# Minibinder mutations against a Pedobacter KTSC domain-containing protein

The target is a KTSC domain-containing protein from an unclassified Pedobacter, and the sequence used may be a single domain of it. The binding site lies mostly near its C-terminus, where a helical stretch meets neighbouring strands.

Target sequence: MAKAETGERLLNTDQKIITSASQTTLYVDYSVKEEILEVAYRPDKIYHYFNVKRKVWQDYKNTVEAGESSGQFVNFRIKPFYKFDRIV

Starting minibinder, 69 residues: QYEPFEGFYQSIEEAREEGDREELEDLLKNARKLEKVVRKDKDLSSEERKEALKELKDLMDIAEEILNQ

Predicted structure:
């Protein structure tokens, strides 16, 4: 696994969802153990959001799988509420 | 103080540091949408609603001041 250039590691979990249809996100990923949401924004920024409970992740996953907007979810349900680090 | 909007404060600070006016405008738009949701949320007590609305106003004032510089 390649190490992150800013000192944090990419999650690379089995939860990862590629969001090819999104104009906002490249993929989203989630660590159940650490409660970290990883969002890769177009074109090349990656953020970790902390203390994101599994239920919120399930809502995000359901949103993306239903073909609903990944960008609106992150803007409305994630960014306002969770502290973050920029990995890339 | 009121902690639910910690992400907004951090996002505003990041956008200021990067000079990202488009992000500040997007943050304002999102805050206005949340303000409408808070005003209509029947599960909030009167005090909870008042505190959330005050915090959102403070956030929007900060973002607007940066944009007007």
């Amino acid at each position: 696994m390649a190490k992150a250039e800013t000192g944090e590691r990419l999650l690379n979990t089995d939860q990862k969802i590629i969001t090819s249809a999104s104009q906002t996100t490249l993929y989203v990923d989630y660590s159940v153990k650490e409660e970290i949401l990883e969002v890769a924004y177009r074109p090349d920024k990656i953020y970790h959001y902390f203390n994101v409970k599994r239920k919120v992740w399930q809502d995000y996953k359901n949103t993306v799988e239903a073909g609903e907007s990944s960008g609106q979810f992150v803007n409305f349900r994630i960014k306002p509420f969770y502290k973050f680090d920029r990995i890339v | 103080q009121y902690e639910p909007f910690e992400g907004f404060y951090q996002s505003i600070e990041e956008a200021r540091e990067e000079g990202d006016r488009e992000e500040l405008e997007d943050l304002l738009k999102n805050a206005r949408k949340l303000e409408k949701v808070v005003r209509k949320d029947k599960d909030l007590s009167s005090e909870e609603r008042k505190e959330a609305l005050k915090e959102l106003k403070d956030l929007m004032d900060i973002a607007e001041e940066i944009l007007n510089q």

The starting binder meets the target's helical Lys79, Pro80 and Phe81, loop residue Lys83, and strand residues Lys45, Tyr47, Phe84 and Arg86, mainly through its first helix. All structures here are computed, and so is every verdict on whether a mutation strengthens, weakens or maintains binding; nothing is measured. Each trial mutates the binder and is compared with the parent, the best design up to that point.

## Trial 1: p.Glu6Pro/p.Asn30Ile

Binder Glu6, at the start of helix 1, lies against target Lys83 and forms a salt bridge with it. Binder Asn30, in helix 2, only grazes target Asn75.

The pair is predicted to improve binding and becomes the parent. Pro6 gives up the salt bridge but contacts target Phe81 as well as Lys83, while Ile30 rests against target Asn75 and Phe76. Proline is well tolerated in a helix's first turn, and both new side chains probably help cover exposed aromatic rings, although their contributions cannot be separated.

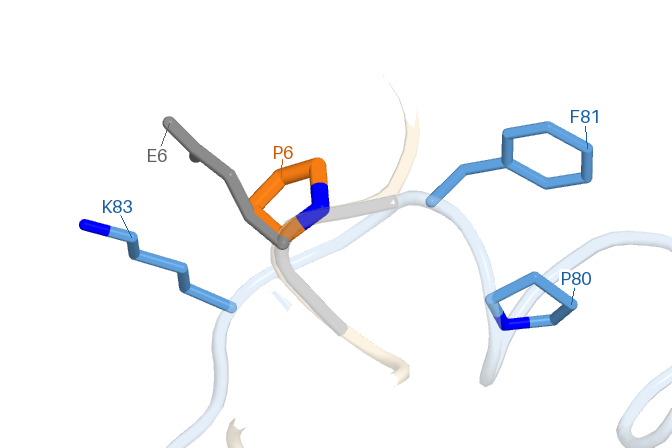
p.Glu6Pro beside target Pro80, Phe81 and Lys83, with the old side chain in gray, the new one in orange and target residues in blue. Each close-up shows one of several predicted models, with close polar atoms joined by dashes; a bond that most other predictions lack is treated as absent in the text.

## Trial 2: p.Ile30Met

Binder Ile30 contacts target Asn75 and Phe76 from helix 2. Methionine is also nonpolar, but longer and unbranched.

The change is predicted to impair binding and is dropped. Met30 reaches the same target residues, so the contacts alone do not explain the result. A compact, less flexible side chain may fit this surface better.

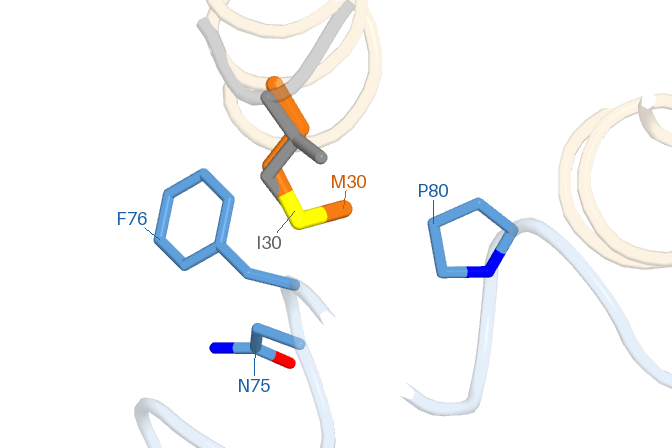
p.Ile30Met with target Asn75, Phe76 and Pro80.

## Trial 3: p.Gly7Trp

Binder Gly7, in helix 1, forms a backbone-to-backbone hydrogen bond with target Pro80. The mutation replaces the smallest residue with the largest.

Tryptophan is predicted to impair binding severely, and the parent stays. The variant has no reliable bound structure. The two backbones approach closely here, which probably leaves no room for an indole ring.

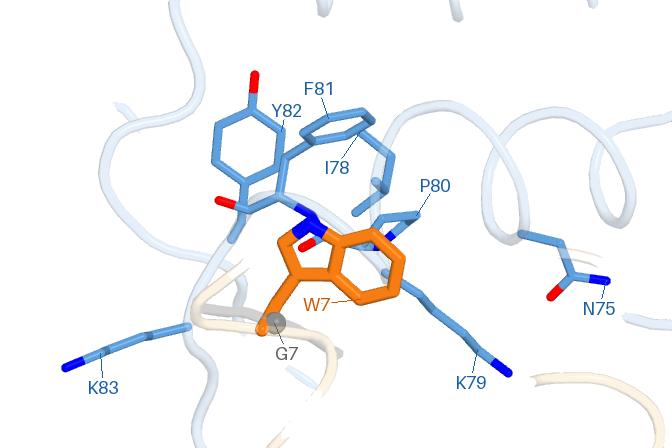
p.Gly7Trp laid onto the parent's pose, with target Asn75 and Ile78 through Lys83.

## Trial 4: p.Glu14Gly

Binder Glu14, further along helix 1, hydrogen-bonds to target Tyr47 and lies against both Tyr47 and Phe84.

Removing its side chain is predicted to impair binding, so glutamate is retained. Gly14 makes no consistent contact with the target. The loss likely reflects the missing hydrogen bond and ring contacts, and glycine may also destabilize the helix.

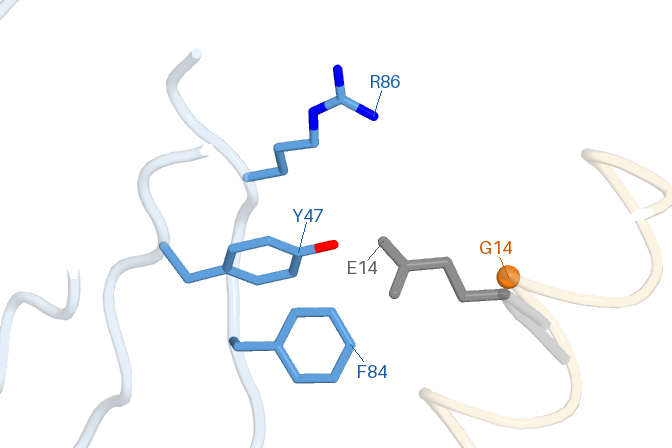
p.Glu14Gly with target Tyr47, Phe84 and Arg86.

## Trial 5: p.Gln10Glu/p.Glu18Lys

Both positions belong to the binder's helix 1. Gln10 rests against target Phe84 and hydrogen-bonds to its backbone, while Glu18 forms salt bridges with target Lys45 and Arg86.

Together the mutations are predicted to impair binding greatly and are discarded. The complex cannot be modelled with confidence. Glutamate lacks the amide donor that Gln10 may offer the target backbone, and Lys18 would bring positive charge to a basic patch. Either could be responsible.

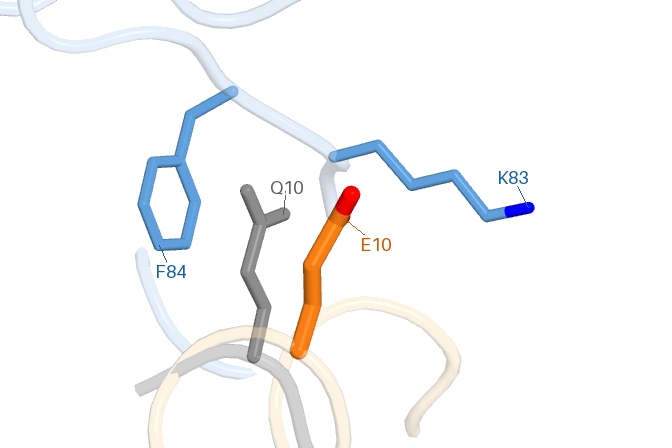
p.Gln10Glu with target Lys83 and Phe84.

## Trial 6: p.Phe5Ile/p.Gln10Asn/p.Glu23Arg

Binder Phe5, in the N-terminal loop, contacts target Phe81. Binder Gln10 engages the ring and backbone of target Phe84, and Glu23 in helix 2 pairs with target Lys79.

This combination is predicted to impair binding severely, leaving the parent unchanged. No dependable binding arrangement emerges. Plausible causes include the loss of an aromatic pairing, an amide too short to reach Phe84, and repulsion between Arg23 and Lys79, but none is isolated.

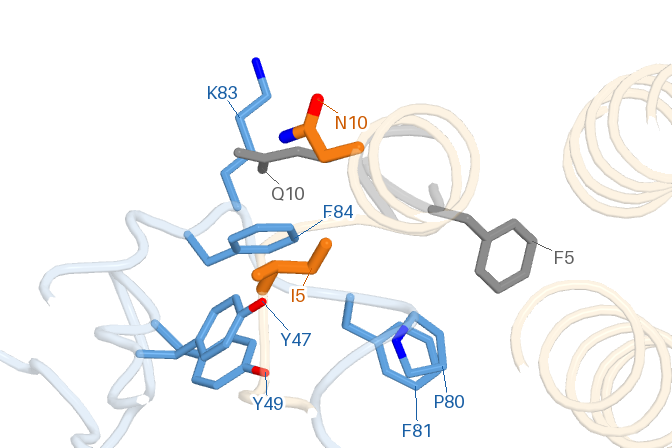
p.Phe5Ile and p.Gln10Asn laid onto the parent's pose, with target Tyr47, Tyr49, Pro80, Phe81, Lys83 and Phe84.

## Trial 7: p.Phe8Leu

Binder Phe8, in helix 1, sits against target Pro80 and shares a backbone hydrogen bond with it. Leucine is a smaller, aliphatic hydrophobe.

This single mutation is predicted to improve binding greatly and is carried forward. Leu8 keeps the Pro80 interactions and, in this model, adds a backbone hydrogen bond to target Lys79. The smaller side chain may let the helix settle more closely, though the added bond is absent from later parents and may not explain the gain.

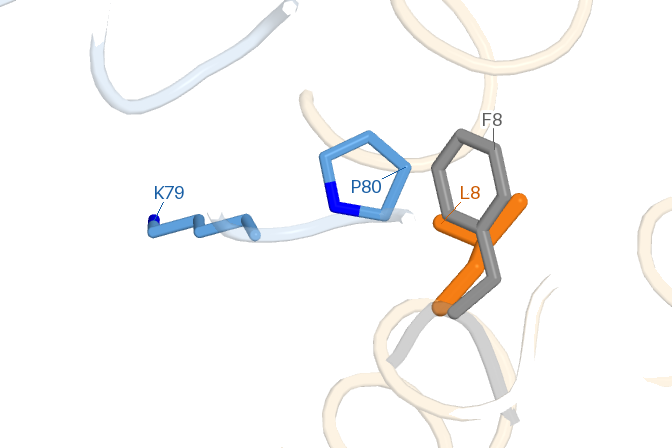
p.Phe8Leu with target Lys79 and Pro80.

## Trial 8: p.Pro4Ile/p.Lys33Thr/p.Glu64Lys

Binder Lys33, in helix 2, lies against target Phe76. Neither Pro4 in the binder's N-terminal loop nor Glu64 in its helix 3 has a stable target contact.

The set is predicted to improve binding by a wide margin and forms the new parent. Ile4 brushes target Pro80 and Phe81, Thr33 maintains the Phe76 contact, and Lys64 remains unengaged. These modest contact changes do not explain so large a gain. A short, uncharged residue may suit Phe76, but no mutation can be credited individually.

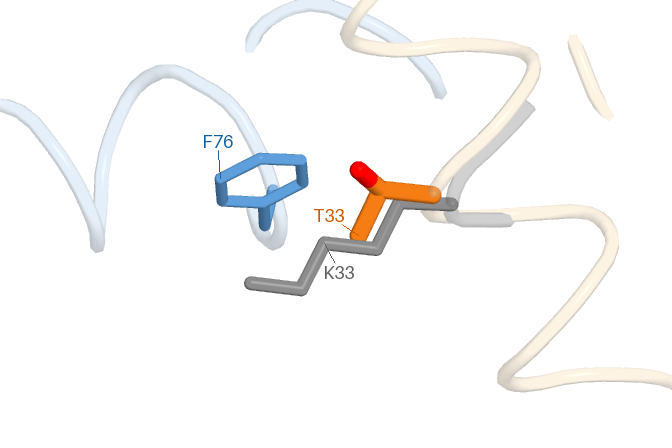
p.Lys33Thr with target Phe76.

## Trial 9: p.Gln10Phe/p.Leu34Ile

Binder Gln10 supplies the hydrogen bond to the backbone of target Phe84 and touches that residue's surface. Binder Leu34, in helix 2, contacts target Pro80.

The two changes are predicted to impair binding and are not kept. Phe10 lies against target Lys83 and Phe84 but loses the hydrogen bond, and Ile34 still meets Pro80. Extra nonpolar contact may be a poor substitute for that bond, although isoleucine's different branching could also contribute.

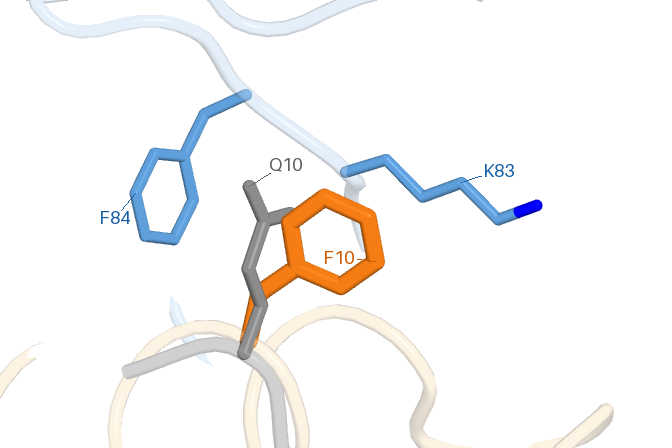
p.Gln10Phe with target Lys83 and Phe84.

## Trial 10: p.Pro6Lys/p.Ile30Asp

Binder Pro6 contacts target Phe81 and Lys83, and binder Ile30 contacts target Asn75 and Phe76. Both become charged residues.

The substitutions are predicted to impair binding, so the parent stands. Lys6 touches only target Lys83, a like charge, and Asp30 disengages. Elsewhere, binder Ile4 gains firmer contact with target Phe81, but Leu8 loses its packing against target Pro80 and Glu14 loses target Tyr47 altogether. This suggests that the binder shifts when its nonpolar contacts are removed.

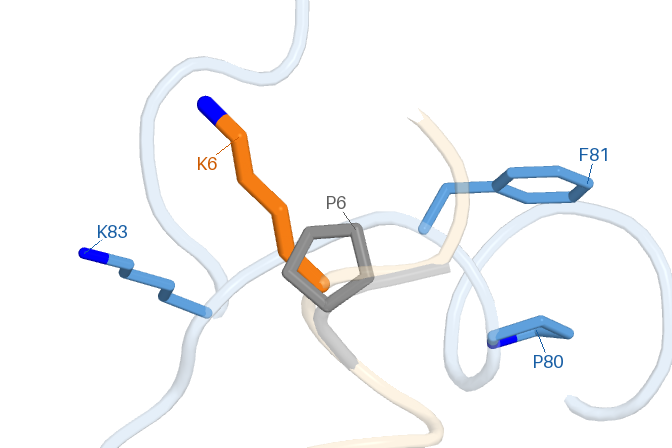
p.Pro6Lys with target Pro80, Phe81 and Lys83.

## Trial 11: p.Pro6Trp/p.Leu8Asp/p.Glu23Asp

Binder Pro6 rests against target Phe81 and Lys83. Binder Leu8 makes nonpolar contact and a backbone hydrogen bond with target Pro80, and Glu23 forms the salt bridge to target Lys79.

The variant is predicted to impair binding drastically and is set aside. Its position on the target is uncertain. Asp8 would place a charge against the proline ring, Trp6 may crowd the interface, and the shorter Asp23 may fall short of Lys79; the trial cannot distinguish these effects.

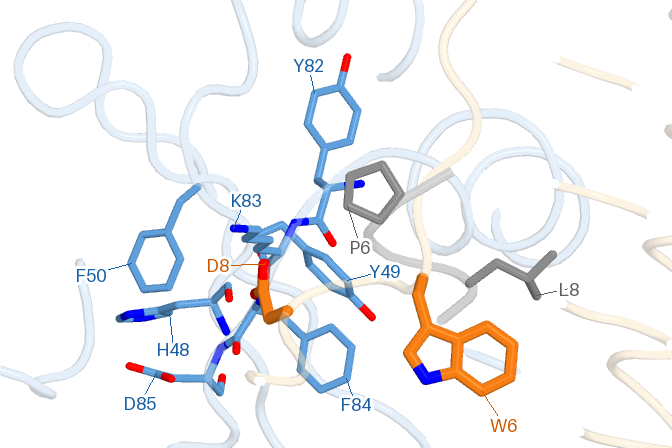
p.Leu8Asp and p.Pro6Trp laid onto the parent's pose, with target His48 through Phe50 and Tyr82 through Asp85.

## Trial 12: p.Ile30Tyr

Binder Ile30, against target Asn75 and Phe76, is replaced by an aromatic residue bearing a hydroxyl group.

Tyrosine is predicted to impair binding greatly, and isoleucine remains. Tyr30 keeps both partners and even hydrogen-bonds to Asn75, so the contacts do not account for the decline. Taken with the methionine result, this suggests that longer or bulkier side chains fit poorly here.

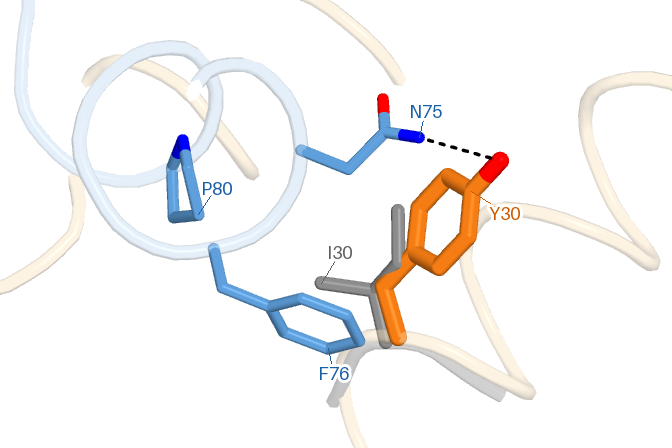
p.Ile30Tyr with target Asn75, Phe76 and Pro80.

## Trial 13: p.Ser11Glu/p.Glu14Ser

In the binder's helix 1, Ser11 lightly touches target Lys79 and Phe84. Glu14 hydrogen-bonds to target Tyr47 and contacts Tyr47 and Phe84.

The swap is predicted to impair binding and is not adopted. Glu11 gains a hydrogen bond to target Tyr49 and fuller contact with Lys79 and Phe84. However, Ser14 only skims its former partners, and binder Pro6 loses target Phe81. The new interactions apparently fail to offset the losses, consistent with the cost of glycine at position 14.

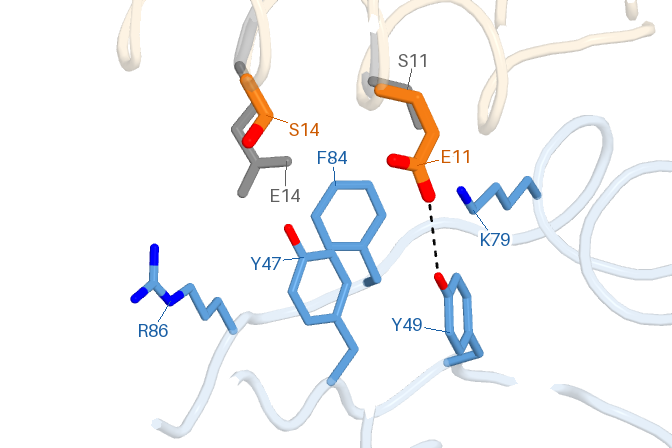
p.Ser11Glu and p.Glu14Ser with target Tyr47, Tyr49, Lys79, Phe84 and Arg86.

## Trial 14: p.Pro6Asp/p.Leu8Ile/p.Leu34Gly

Binder Pro6 meets target Phe81 and Lys83. Binder Leu8 and Leu34 both contact target Pro80, with Leu8 also hydrogen-bonding to it through the backbone.

These mutations are predicted to impair binding severely, and none is retained. Modelling yields no trustworthy complex. Gly34 removes a side chain from beside Pro80 and may weaken helix 2, while Ile8 changes the packing shape and Asp6 adds charge near Phe81. Their separate effects are unknown.

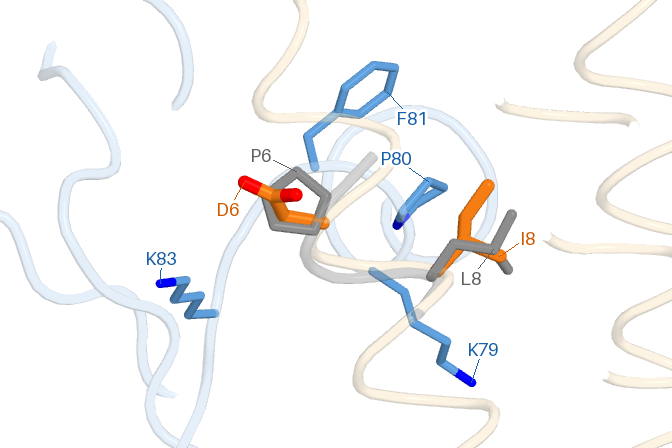
p.Pro6Asp and p.Leu8Ile laid onto the parent's pose, with target Lys79, Pro80, Phe81 and Lys83.

## Trial 15: p.Phe5Leu/p.Gly7Ser

Binder Phe5 lies against target Phe81, and binder Gly7 hydrogen-bonds to the backbone of target Pro80.

Though chemically modest, the pair is predicted to impair binding greatly and is rejected. The binder cannot be placed reliably. Position 7 may be too tight even for serine, in keeping with the tryptophan result, but loss of the Phe5 ring could also be the cause.

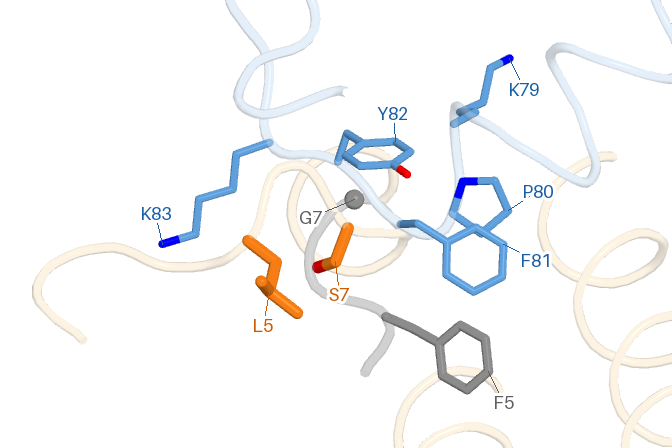
p.Gly7Ser and p.Phe5Leu laid onto the parent's pose, with target Lys79 through Lys83.

## Trial 16: p.Ile4Leu/p.Glu14Gly/p.Leu34Phe

Binder Ile4 grazes target Pro80 and Phe81. Binder Glu14 contacts target Tyr47 and Phe84, hydrogen-bonding to the former, and Leu34 sits against target Pro80.

The combination is predicted to impair binding sharply, so the parent is kept. Leu4 brushes only Phe81, Gly14 again has no stable contact, and Phe34 trades Pro80 for target Phe76 and Phe81. Gly14 alone was unfavorable in an earlier parent, and uncovering Pro80 may add to that cost.

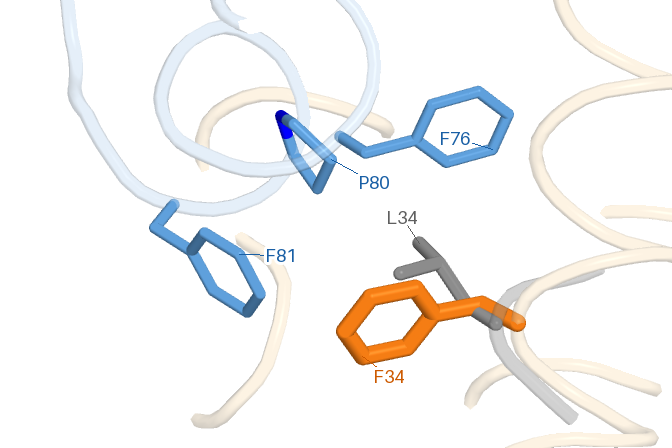
p.Leu34Phe with target Phe76, Pro80 and Phe81.

## The best design

The best design comes from trial 8 and carries p.Pro4Ile/p.Glu6Pro/p.Phe8Leu/p.Asn30Ile/p.Lys33Thr/p.Glu64Lys. It is predicted to bind far better than the starting design, and its interface is modelled with confidence.

Final sequence: QYEIFPGLYQSIEEAREEGDREELEDLLKIARTLEKVVRKDKDLSSEERKEALKELKDLMDIAKEILNQ

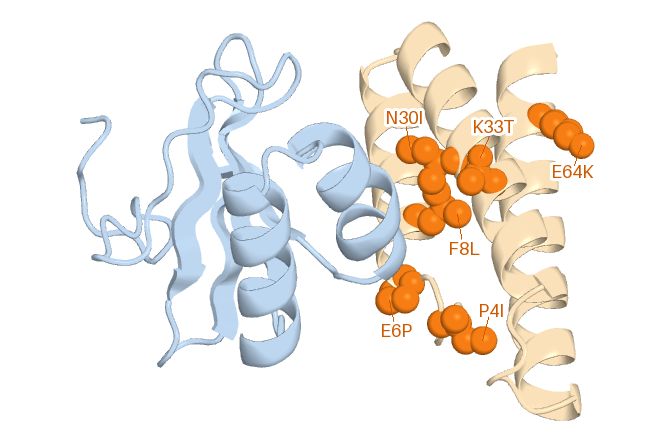
The whole final complex, with the target in pale blue, the binder in pale orange and side chains that differ from the start as orange spheres.

## What the predictions favor

The predictions favor a close, largely nonpolar fit around target Phe76, Pro80 and Phe81. Binder Gly7 and Leu8 hydrogen-bond to the Pro80 backbone, Leu8 and Leu34 contact its ring, Phe5 and Pro6 meet Phe81, and Ile30 and Thr33 meet Phe76. Single mutations support glycine over tryptophan at position 7, leucine over phenylalanine at 8, and isoleucine over methionine or tyrosine at 30.

Around this patch, the predictions favor long polar side chains on the binder: Gln10 for the backbone of target Phe84, Glu14 for target Tyr47, and Glu18 and Glu23 for target Arg86 and Lys79. Only Glu14 among these is tested alone, so the other preferences are less certain.

The changes to avoid are added bulk at binder positions 7 and 30 and a shortened side chain at 14. Variants with several mutations also argue against charge at 8 or 30, positive charge facing the target's basic residues, and giving up the hydrogen bond at 10. An extra contact does not by itself mean better predicted binding.